# Recognizing the strands of a cupin domain

A β-sheet poses two chemical problems for a binder: an exposed edge offers backbone hydrogen bonds only to a partner in register, while a nonpolar face calls for side chains of complementary shape. The site on this cupin type-2 domain-containing protein from Micromonosporaceae presents both. The starting design, a 73-residue minibinder, lays one strand along the edge and two helices over the face.

Target: MRIMTYPVEQGRDITDFGSSGVKFCPLTRIGRGGVAVMHVAAGGEIGRHPATVDQLFVVVAGRGSVCGHDGVWEPIATGKAAFWAAGEEHTTRADEPLVAVVIEVSQETVANHPAS

Starting binder: MRIFEFGGNPEGQVRDLRDVLRENGIELSPEDLRAIAQAMFRVMESVEDSGDTPEELREALDEAVDELARESQ

Folding the sequences together gives this model.
Amino acid sequence: MRIMTYPVEQGRDITDFGSSGVKFCPLTRIGRGGVAVMHVAAGGEIGRHPATVDQLFVVVAGRGSVCGHDGVWEPIATGKAAFWAAGEEHTTRADEPLVAVVIEVSQETVANHPAS
Amino acid sequence: MRIFEFGGNPEGQVRDLRDVLRENGIELSPEDLRAIAQAMFRVMESVEDSGDTPEELREALDEAVDELARESQ
Repeated sequence: MRIMTYPVEQGRDITDFGSSGVKFCPLTRIGRGGVAVMHVAAGGEIGRHPATVDQLFVVVAGRGSVCGHDGVWEPIATGKAAFWAAGEEHTTRADEPLVAVVIEVSQETVANHPAS
Repeated sequence: MRIFEFGGNPEGQVRDLRDVLRENGIELSPEDLRAIAQAMFRVMESVEDSGDTPEELREALDEAVDELARESQ
């Protein structure tokens, strides 16, 4: 069992897309996007799905592999990040318990005007 | 898909975050950049018994964001 910076039991289990061992913990909003934490248990997977918006997946603990549109797996570990463009299908697998900060940023034109 | 190396310290991570987003057409305000940096720091606090104090790391992140904001203005 690993102790996280956030209560893991408060995270949402993610089973969408055939995912396994995945918990999602929202942290904050930034403009029209957000920041969250994903925990992926050793041997777990965030199943293949399209990015809703531009997404940066920053690994802060552990290691695994990621894959984008081209189907080519690349290793990823603490100190690395993956960027997926909106609409890009991607998959993450954890070899060790993996913790990532997920940053989602919407890129709508002129949308940086305050909508509020 | 693009894979990037991130710096091994808070200042480097903030700079790399801004640079990666800029390469993809995303310019964050200093306020949004600070919010992301502080959120990332909260996650890294999971190692608070490992050496660095949370306050020192937070201050380093804030200073890095302030410096980058000055470079942009």

All structures and effects described here are model predictions, untested by experiment. Each variant is built on the incumbent, the best design so far, and compared with it. Mutations always refer to the binder.

## 1. R2F + I3W + G25N + M40I

Binder Arg2 pairs its backbone with target Phe83, while Ile3, Gly25 and Met40 meet target Ala82, Gln107 and Val101, respectively. Predicted affinity falls sharply. No reliable complex emerges, so the damage cannot be traced to a particular mutation.

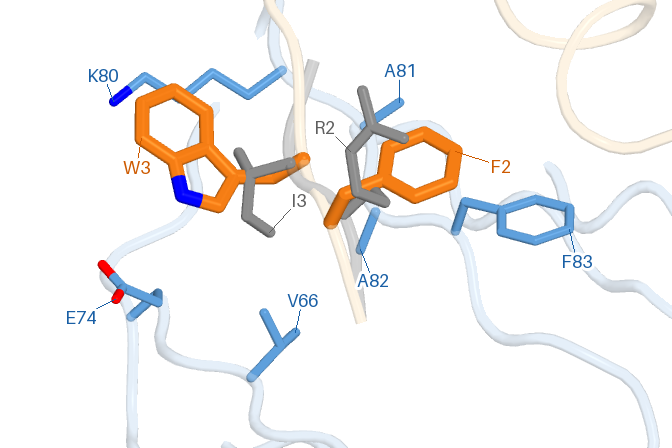
I3W and R2F near target Ala82 and Phe83, with old side chains gray, new ones orange and target residues blue. Each close-up shows one of several predicted models, with close polar atoms joined by dashes; the text goes by what most predictions agree on, which may be fewer bonds.

## 2. E5T + N24V + A35E + L61A

Binder Glu5 forms a salt bridge with target Lys80, Asn24 lies against target Phe83, and Ala35 against target Ile30; Leu61 has no regular partner. The variant outperforms in silico and becomes the incumbent. Thr5 hydrogen-bonds to the same lysine, Val24 retains the aromatic contact, and Glu35 only grazes the target. Threonine's preference for strands and valine's nonpolar surface could both help, though neither is isolated.

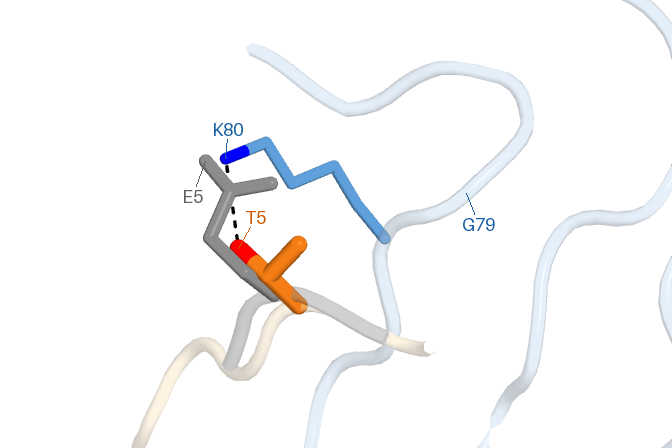
E5T beside target Gly79 and Lys80.

## 3. I3W + R42N

Binder Ile3 contacts target Glu74 and Ala82, and Arg42 rests against target Tyr6. The predicted effect is negative. Asn42 keeps the tyrosine contact, but Trp3 makes only glancing contacts, and binder Phe4 and Thr5 lose interactions. The bulky indole may disturb the strand's fit.

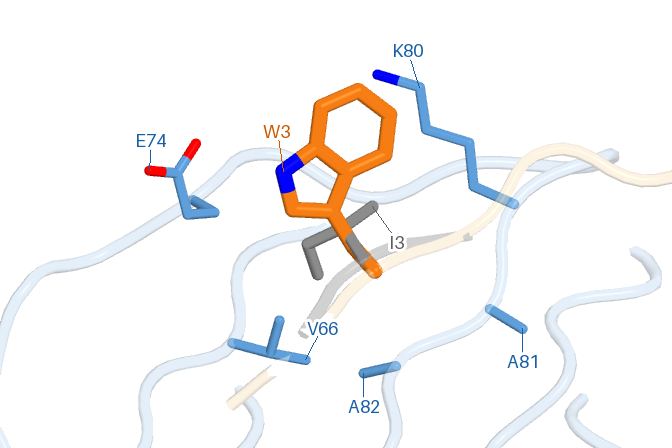
I3W near target Glu74, Lys80 and Ala82.

## 4. E27R + E48H

Binder Glu27 brushes target Val110, while Glu48 has no consistent contact. Predicted affinity increases, and both mutations are kept. His48 hydrogen-bonds to the backbone of target Val60, and binder Gly25 gains a backbone hydrogen bond to target Gln107; Arg27 stays unengaged. The imidazole, which unlike a carboxylate can donate a hydrogen bond, is a plausible contributor.

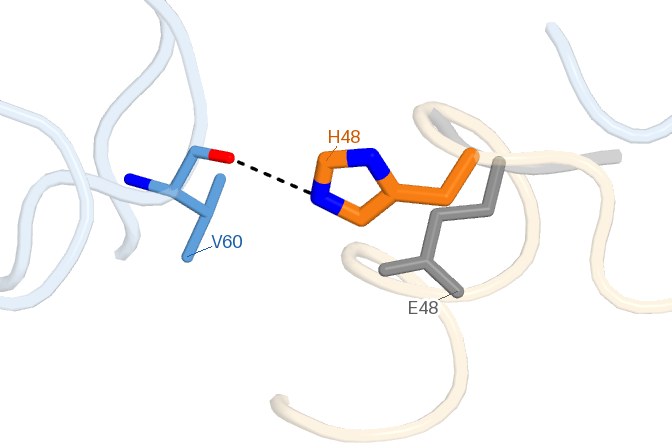
E48H beside target Val60.

## 5. R2A + L28E

Binder Arg2 pairs with the backbone of target Phe83, and Leu28 covers target Val105. This variant underperforms badly in silico. Ala2 preserves the pairing, but Glu28 scarcely reaches the valine, and binder Thr5 loses its hydrogen bond. Placing a carboxylate by a nonpolar patch is probably costly, as may be removing the arginine side chain.

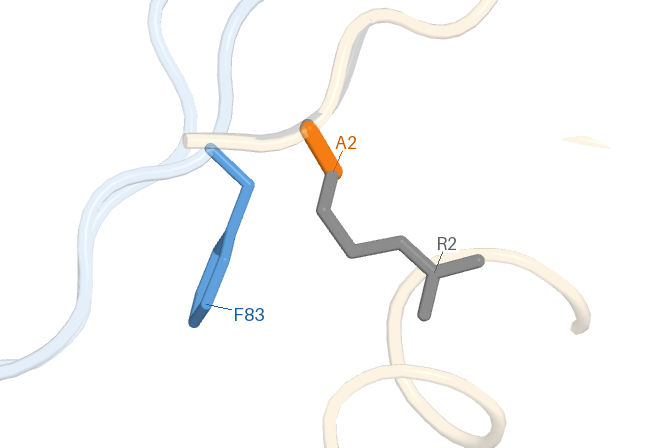
R2A beside target Phe83.

## 6. R2I + L17N

Alongside the pairing of binder Arg2 with target Phe83, Leu17 lightly contacts target Leu56 and Ile103. Predicted affinity decreases steeply, and the model finds no dependable binding arrangement. Asparagine may be too polar for this helix face, but its effect cannot be separated from that of replacing Arg2.

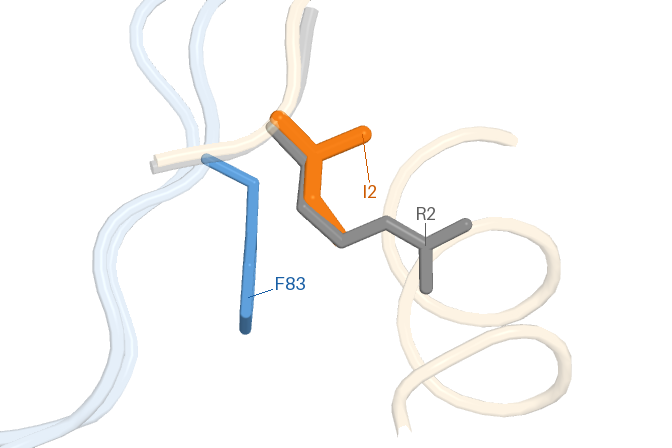
R2I near target Phe83.

## 7. D32S + E45K

Binder Asp32 sits against target Ile30, and Glu45 skims target Met4. Predicted affinity falls. Neither replacement holds a contact, and the binder shifts position. Aspartate may help locate the start of the second helix, although the charge reversal at 45 could also matter.

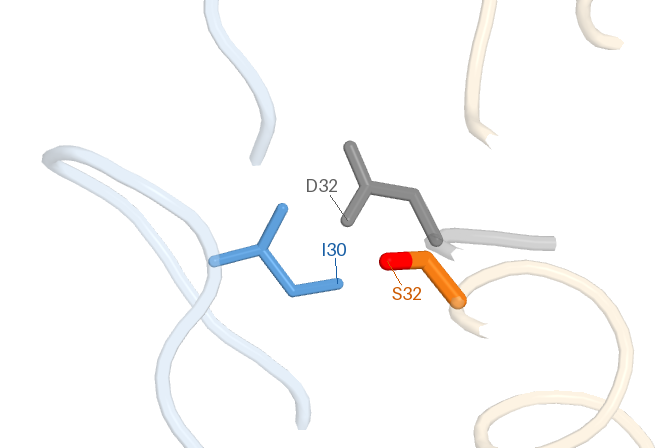
D32S near target Ile30.

## 8. I3V + A39L

Binder Ile3 lies against target Ala82, and Ala39 against target Val35. The pair underperforms in silico. Leu39 additionally reaches target Leu27, but Val3 makes only weak contacts and binder Phe4 leaves target Phe83. Extra packing on the helix may fail to compensate for a looser strand.

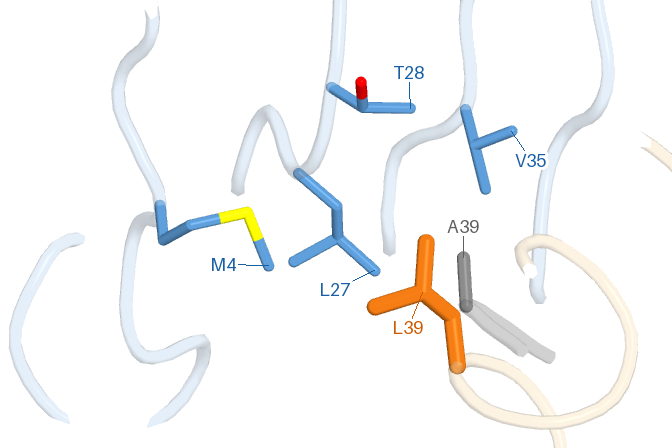
A39L among target Met4, Leu27, Thr28 and Val35.

## 9. I36A + D52K

Binder Ile36 touches target Ile30, Val35 and Ile103; Asp52 lacks a stable partner. Predicted affinity rises, giving a new incumbent. Ala36 makes little contact and Lys52 no lasting one, yet binder Phe6, Leu17 and Leu21 now engage target Val58, Ile103 and Leu56, respectively. A smaller residue may let its neighbors settle onto the sheet, though the altered charge could contribute.

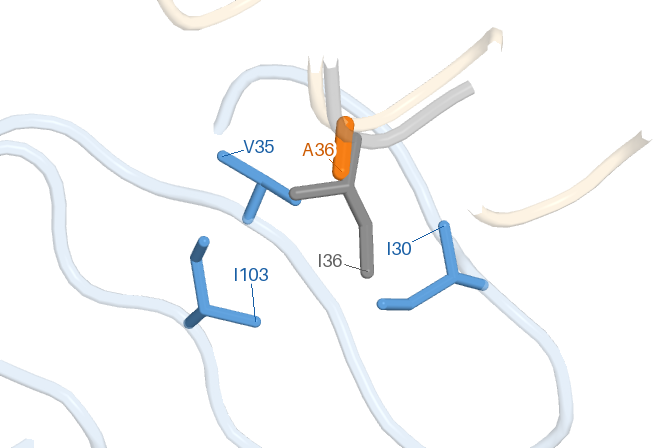
I36A near target Ile30, Val35 and Ile103.

## 10. F6V + V20L

Binder Phe6 contacts target Val58 and Ala81 and pairs its backbone with target Gly79. Val20 meets target Leu56. The predicted effect is negative. Val6 maintains the pairing but loses the side-chain contacts, and Leu20 disengages. Hydrophobicity alone appears insufficient without the appropriate shape.

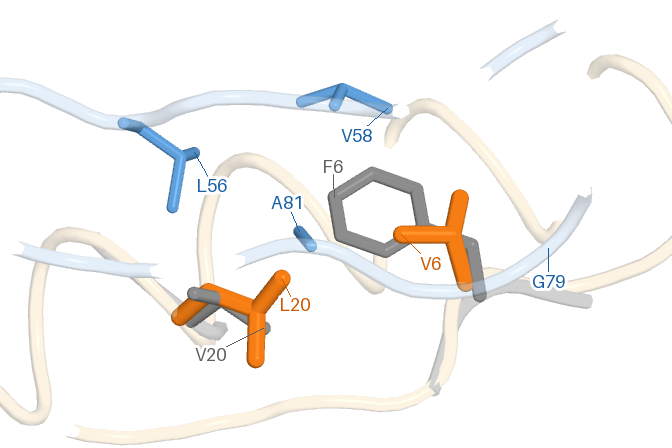
F6V and V20L near target Leu56, Val58, Gly79 and Ala81.

## 11. E35Q + H48T

Binder Glu35 grazes target Thr28 and Ile30, while His48 hydrogen-bonds to the backbone of target Val60. Predicted affinity decreases. Gln35 remains peripheral, whereas Thr48 loses the hydrogen bond, perhaps because it is too short to reach.

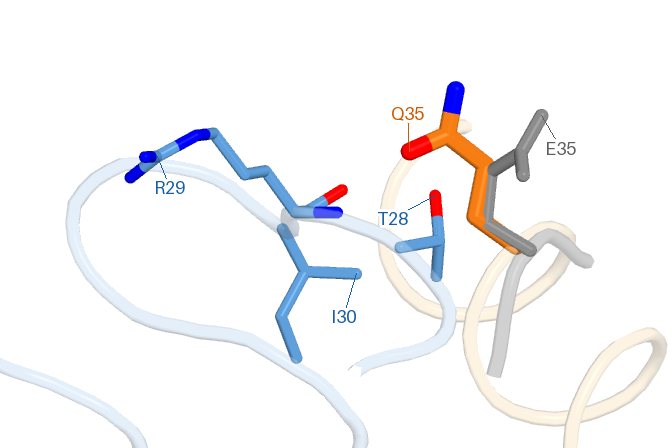
E35Q near target Thr28, Arg29 and Ile30.

## 12. M1T + R2L + V24I + I26N

Binder Met1 nestles among target Val66, Cys67, Gly68, Glu74 and Trp84. Arg2 and Val24 both engage target Phe83, and Ile26 covers target Val105. The predicted effect is strongly negative, with no trustworthy placement of the binder. Making two nonpolar contact residues polar may contribute, but Arg2 changes too.

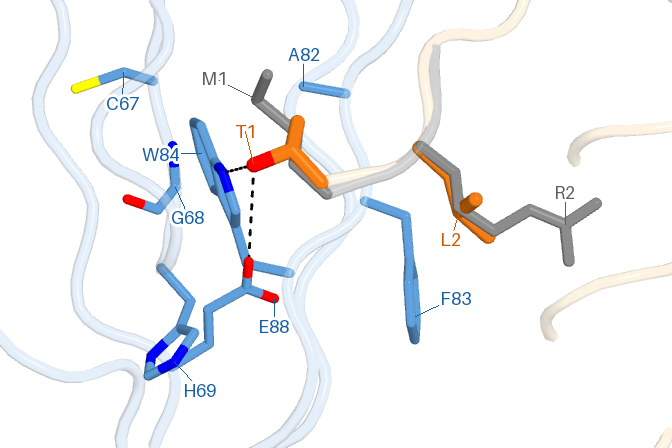
M1T and R2L near target Cys67, Gly68, Phe83, Trp84 and Glu88.

## 13. I3L + E35Q

Binder Ile3 rests against target Ala82, and Glu35 lies at the rim by target Thr28 and Ile30. Predicted affinity is essentially unchanged, so the incumbent stays. Leu3 contacts target Glu74 and Ala82, suggesting that a side chain of the same size fits. The apparent tolerance of Gln35 points to H48T as the likelier liability in variant 11.

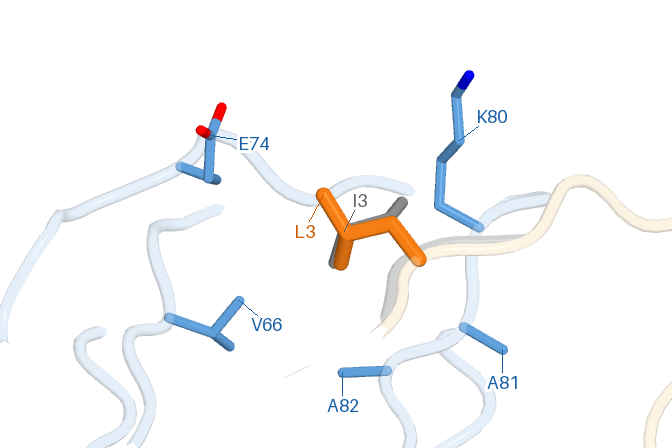
I3L near target Glu74, Lys80 and Ala82.

## 14. R2M + I3E + F6H + R42E

Binder Arg2, Ile3 and Phe6 line the target edge from Phe83 to Gly79, while Arg42 hydrogen-bonds to target Tyr6. Predicted affinity falls a long way. The strand slips by two residues: binder Met2 now pairs with target Ala81, and Phe4 with target Gly79. His6 disengages, Glu42 leaves the tyrosine, and Met1 loses much of its niche. Nonpolar side chains at 3 and 6 probably help set the register.

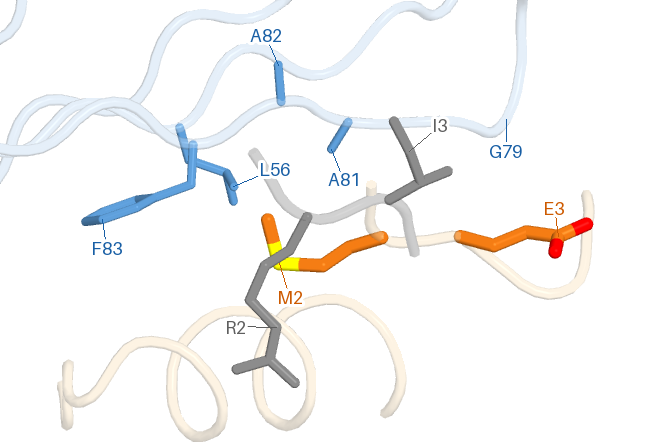
R2M and I3E near target Gly79, Ala81 and Phe83, with the old binder overlaid on the new pose.

## 15. G8P + Q38F

Neither binder Gly8 nor Gln38 contacts the target consistently. The variant outperforms in silico and replaces the incumbent. The new residues are equally unengaged; elsewhere, binder Ala39 gains target Leu27 while Met40 loosens from target Val101. These contacts do not explain the gain, though proline might stiffen the loop after the strand.

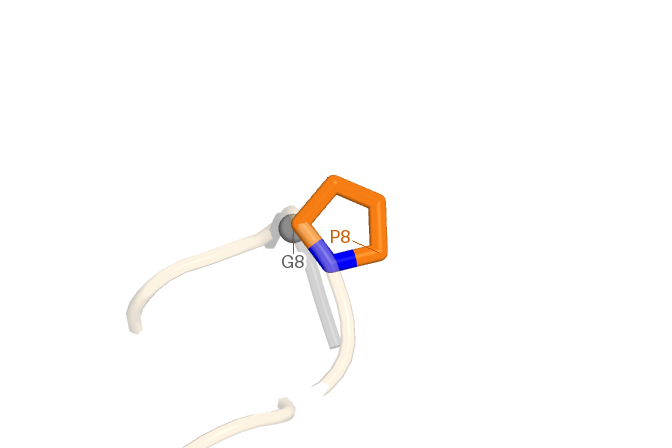
G8P, with no target residue close enough to draw.

## 16. E11R + S46D

Binder Glu11 has no regular target partner, and Ser46 just reaches target Tyr6. The predicted effect is neutral, and neither mutation is retained. Asp46 contacts target Met4 and Tyr6, while Arg11 stays free. The cost of desolvating a carboxylate may offset the added contact.

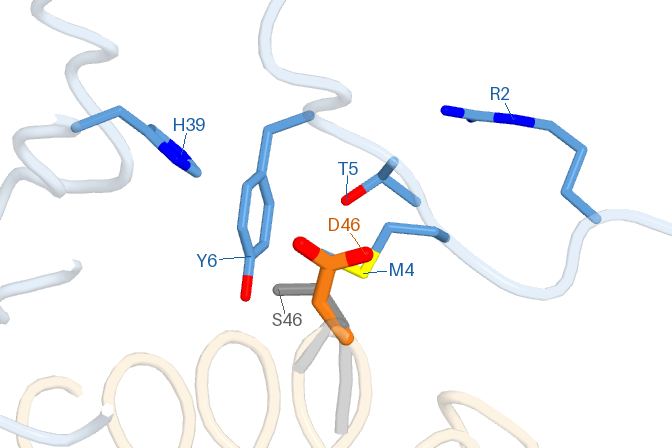
S46D near target Met4, Thr5 and Tyr6.

## 17. N9T + P10L

Binder Asn9 and Pro10, at the entrance to the first helix, make no lasting target contacts. Predicted affinity holds level, leaving the incumbent in place. Their replacements also stay clear, and the second helix merely trades contacts, consistent with a tolerant position away from the interface.

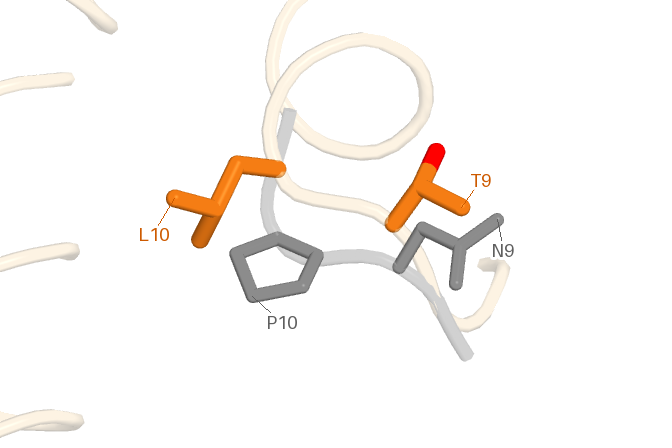
N9T and P10L, with no target residue near enough to show.

## 18. L17W + E35R

Binder Leu17 meets target Ile103, while Glu35 brushes target Thr28 and Ile30. The predicted effect is large and negative. Trp17 retains its partner and Arg35 remains marginal, but binder Val47 loses target Ala61 and Val99. The indole may wedge the helices out of position; the new positive charge near target Arg29 could also hurt.

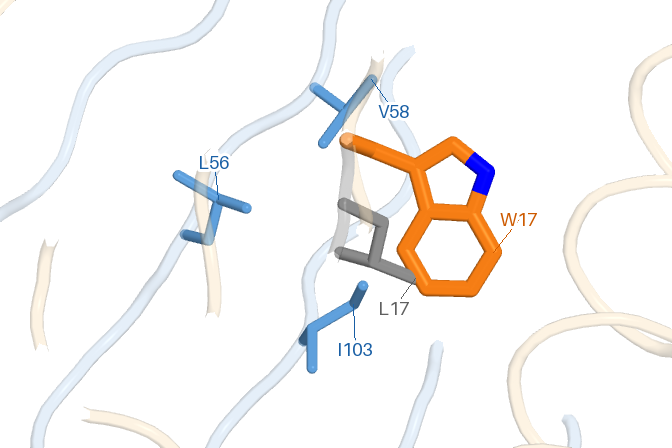
L17W near target Leu56, Val58 and Ile103.

## 19. F6L + M40A + E45S + S50A

Binder Phe6 covers target Val58 and Ala81, Met40 grazes target Val101, and Glu45 and Ser50 lack stable partners. Predicted affinity decreases markedly. Leu6 preserves the backbone pairing with target Gly79 but loses the ring's contacts; contacts at the other three positions hardly change. As with valine and histidine, the replacement seems unable to fill phenylalanine's space, although the other mutations may share the cost.

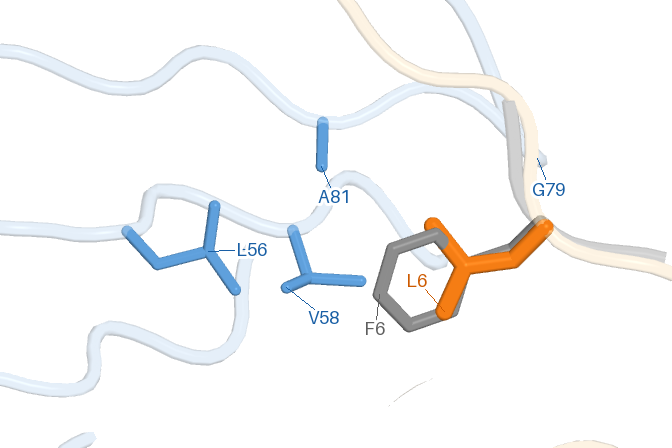
F6L near target Leu56, Val58, Gly79 and Ala81.

## The resulting design

Variant 15 is the best overall, combining E5T + G8P + N24V + E27R + A35E + I36A + Q38F + E48H + D52K + L61A. It far outperforms the starting design in silico, with a confidently predicted interface.

Final binder: MRIFTFGPNPEGQVRDLRDVLREVGIRLSPEDLREAAFAMFRVMESVHDSGKTPEELREAADEAVDELARESQ

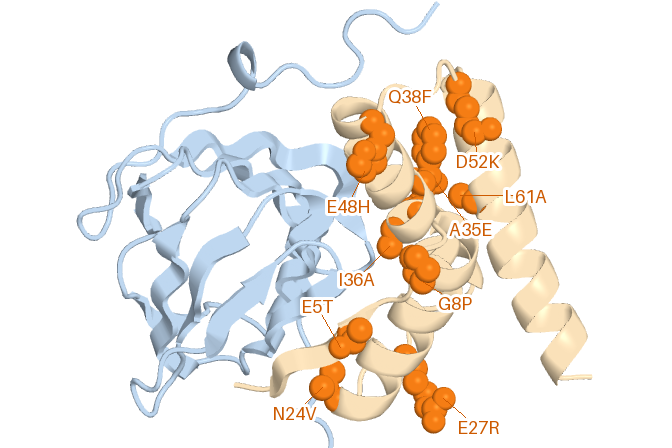
The final complex, with the target pale blue, the binder pale orange and side chains that differ from the start as orange spheres.

## What the target asks of a binder

The predictions favor a strand held in register, with binder residues 2, 4 and 6 pairing with target Phe83, Ala81 and Gly79. Its preferred side chains are methionine at 1 beside target Trp84, isoleucine or leucine at 3, threonine at 5 facing target Lys80, and phenylalanine at 6 over target Val58. Every variant replacing Arg2 fares much worse, although its contacts do not explain why.

Over the sheet, the models favor moderately sized aliphatic residues: binder Leu17 on target Ile103, Val20 and Leu21 on target Leu56, Val24 on target Phe83, and Ile26 and Leu28 on target Val105 and Ile30. Along the second helix, small residues at 36 and 39 accompany Val43, Met44 and Val47, which cover target Val37, Val101, Val60, Ala61 and Val99. Binder Asp32, hydrogen-bonded to the backbone of target Gly31, appears worth keeping. So does His48, although its hydrogen bond is not a steady feature of the final model.

Since no mutation is tested alone, these preferences remain inferences. The predictions argue against tryptophan at 3 or 17, smaller residues at 6, and polar or charged substitutions in the nonpolar contact surface.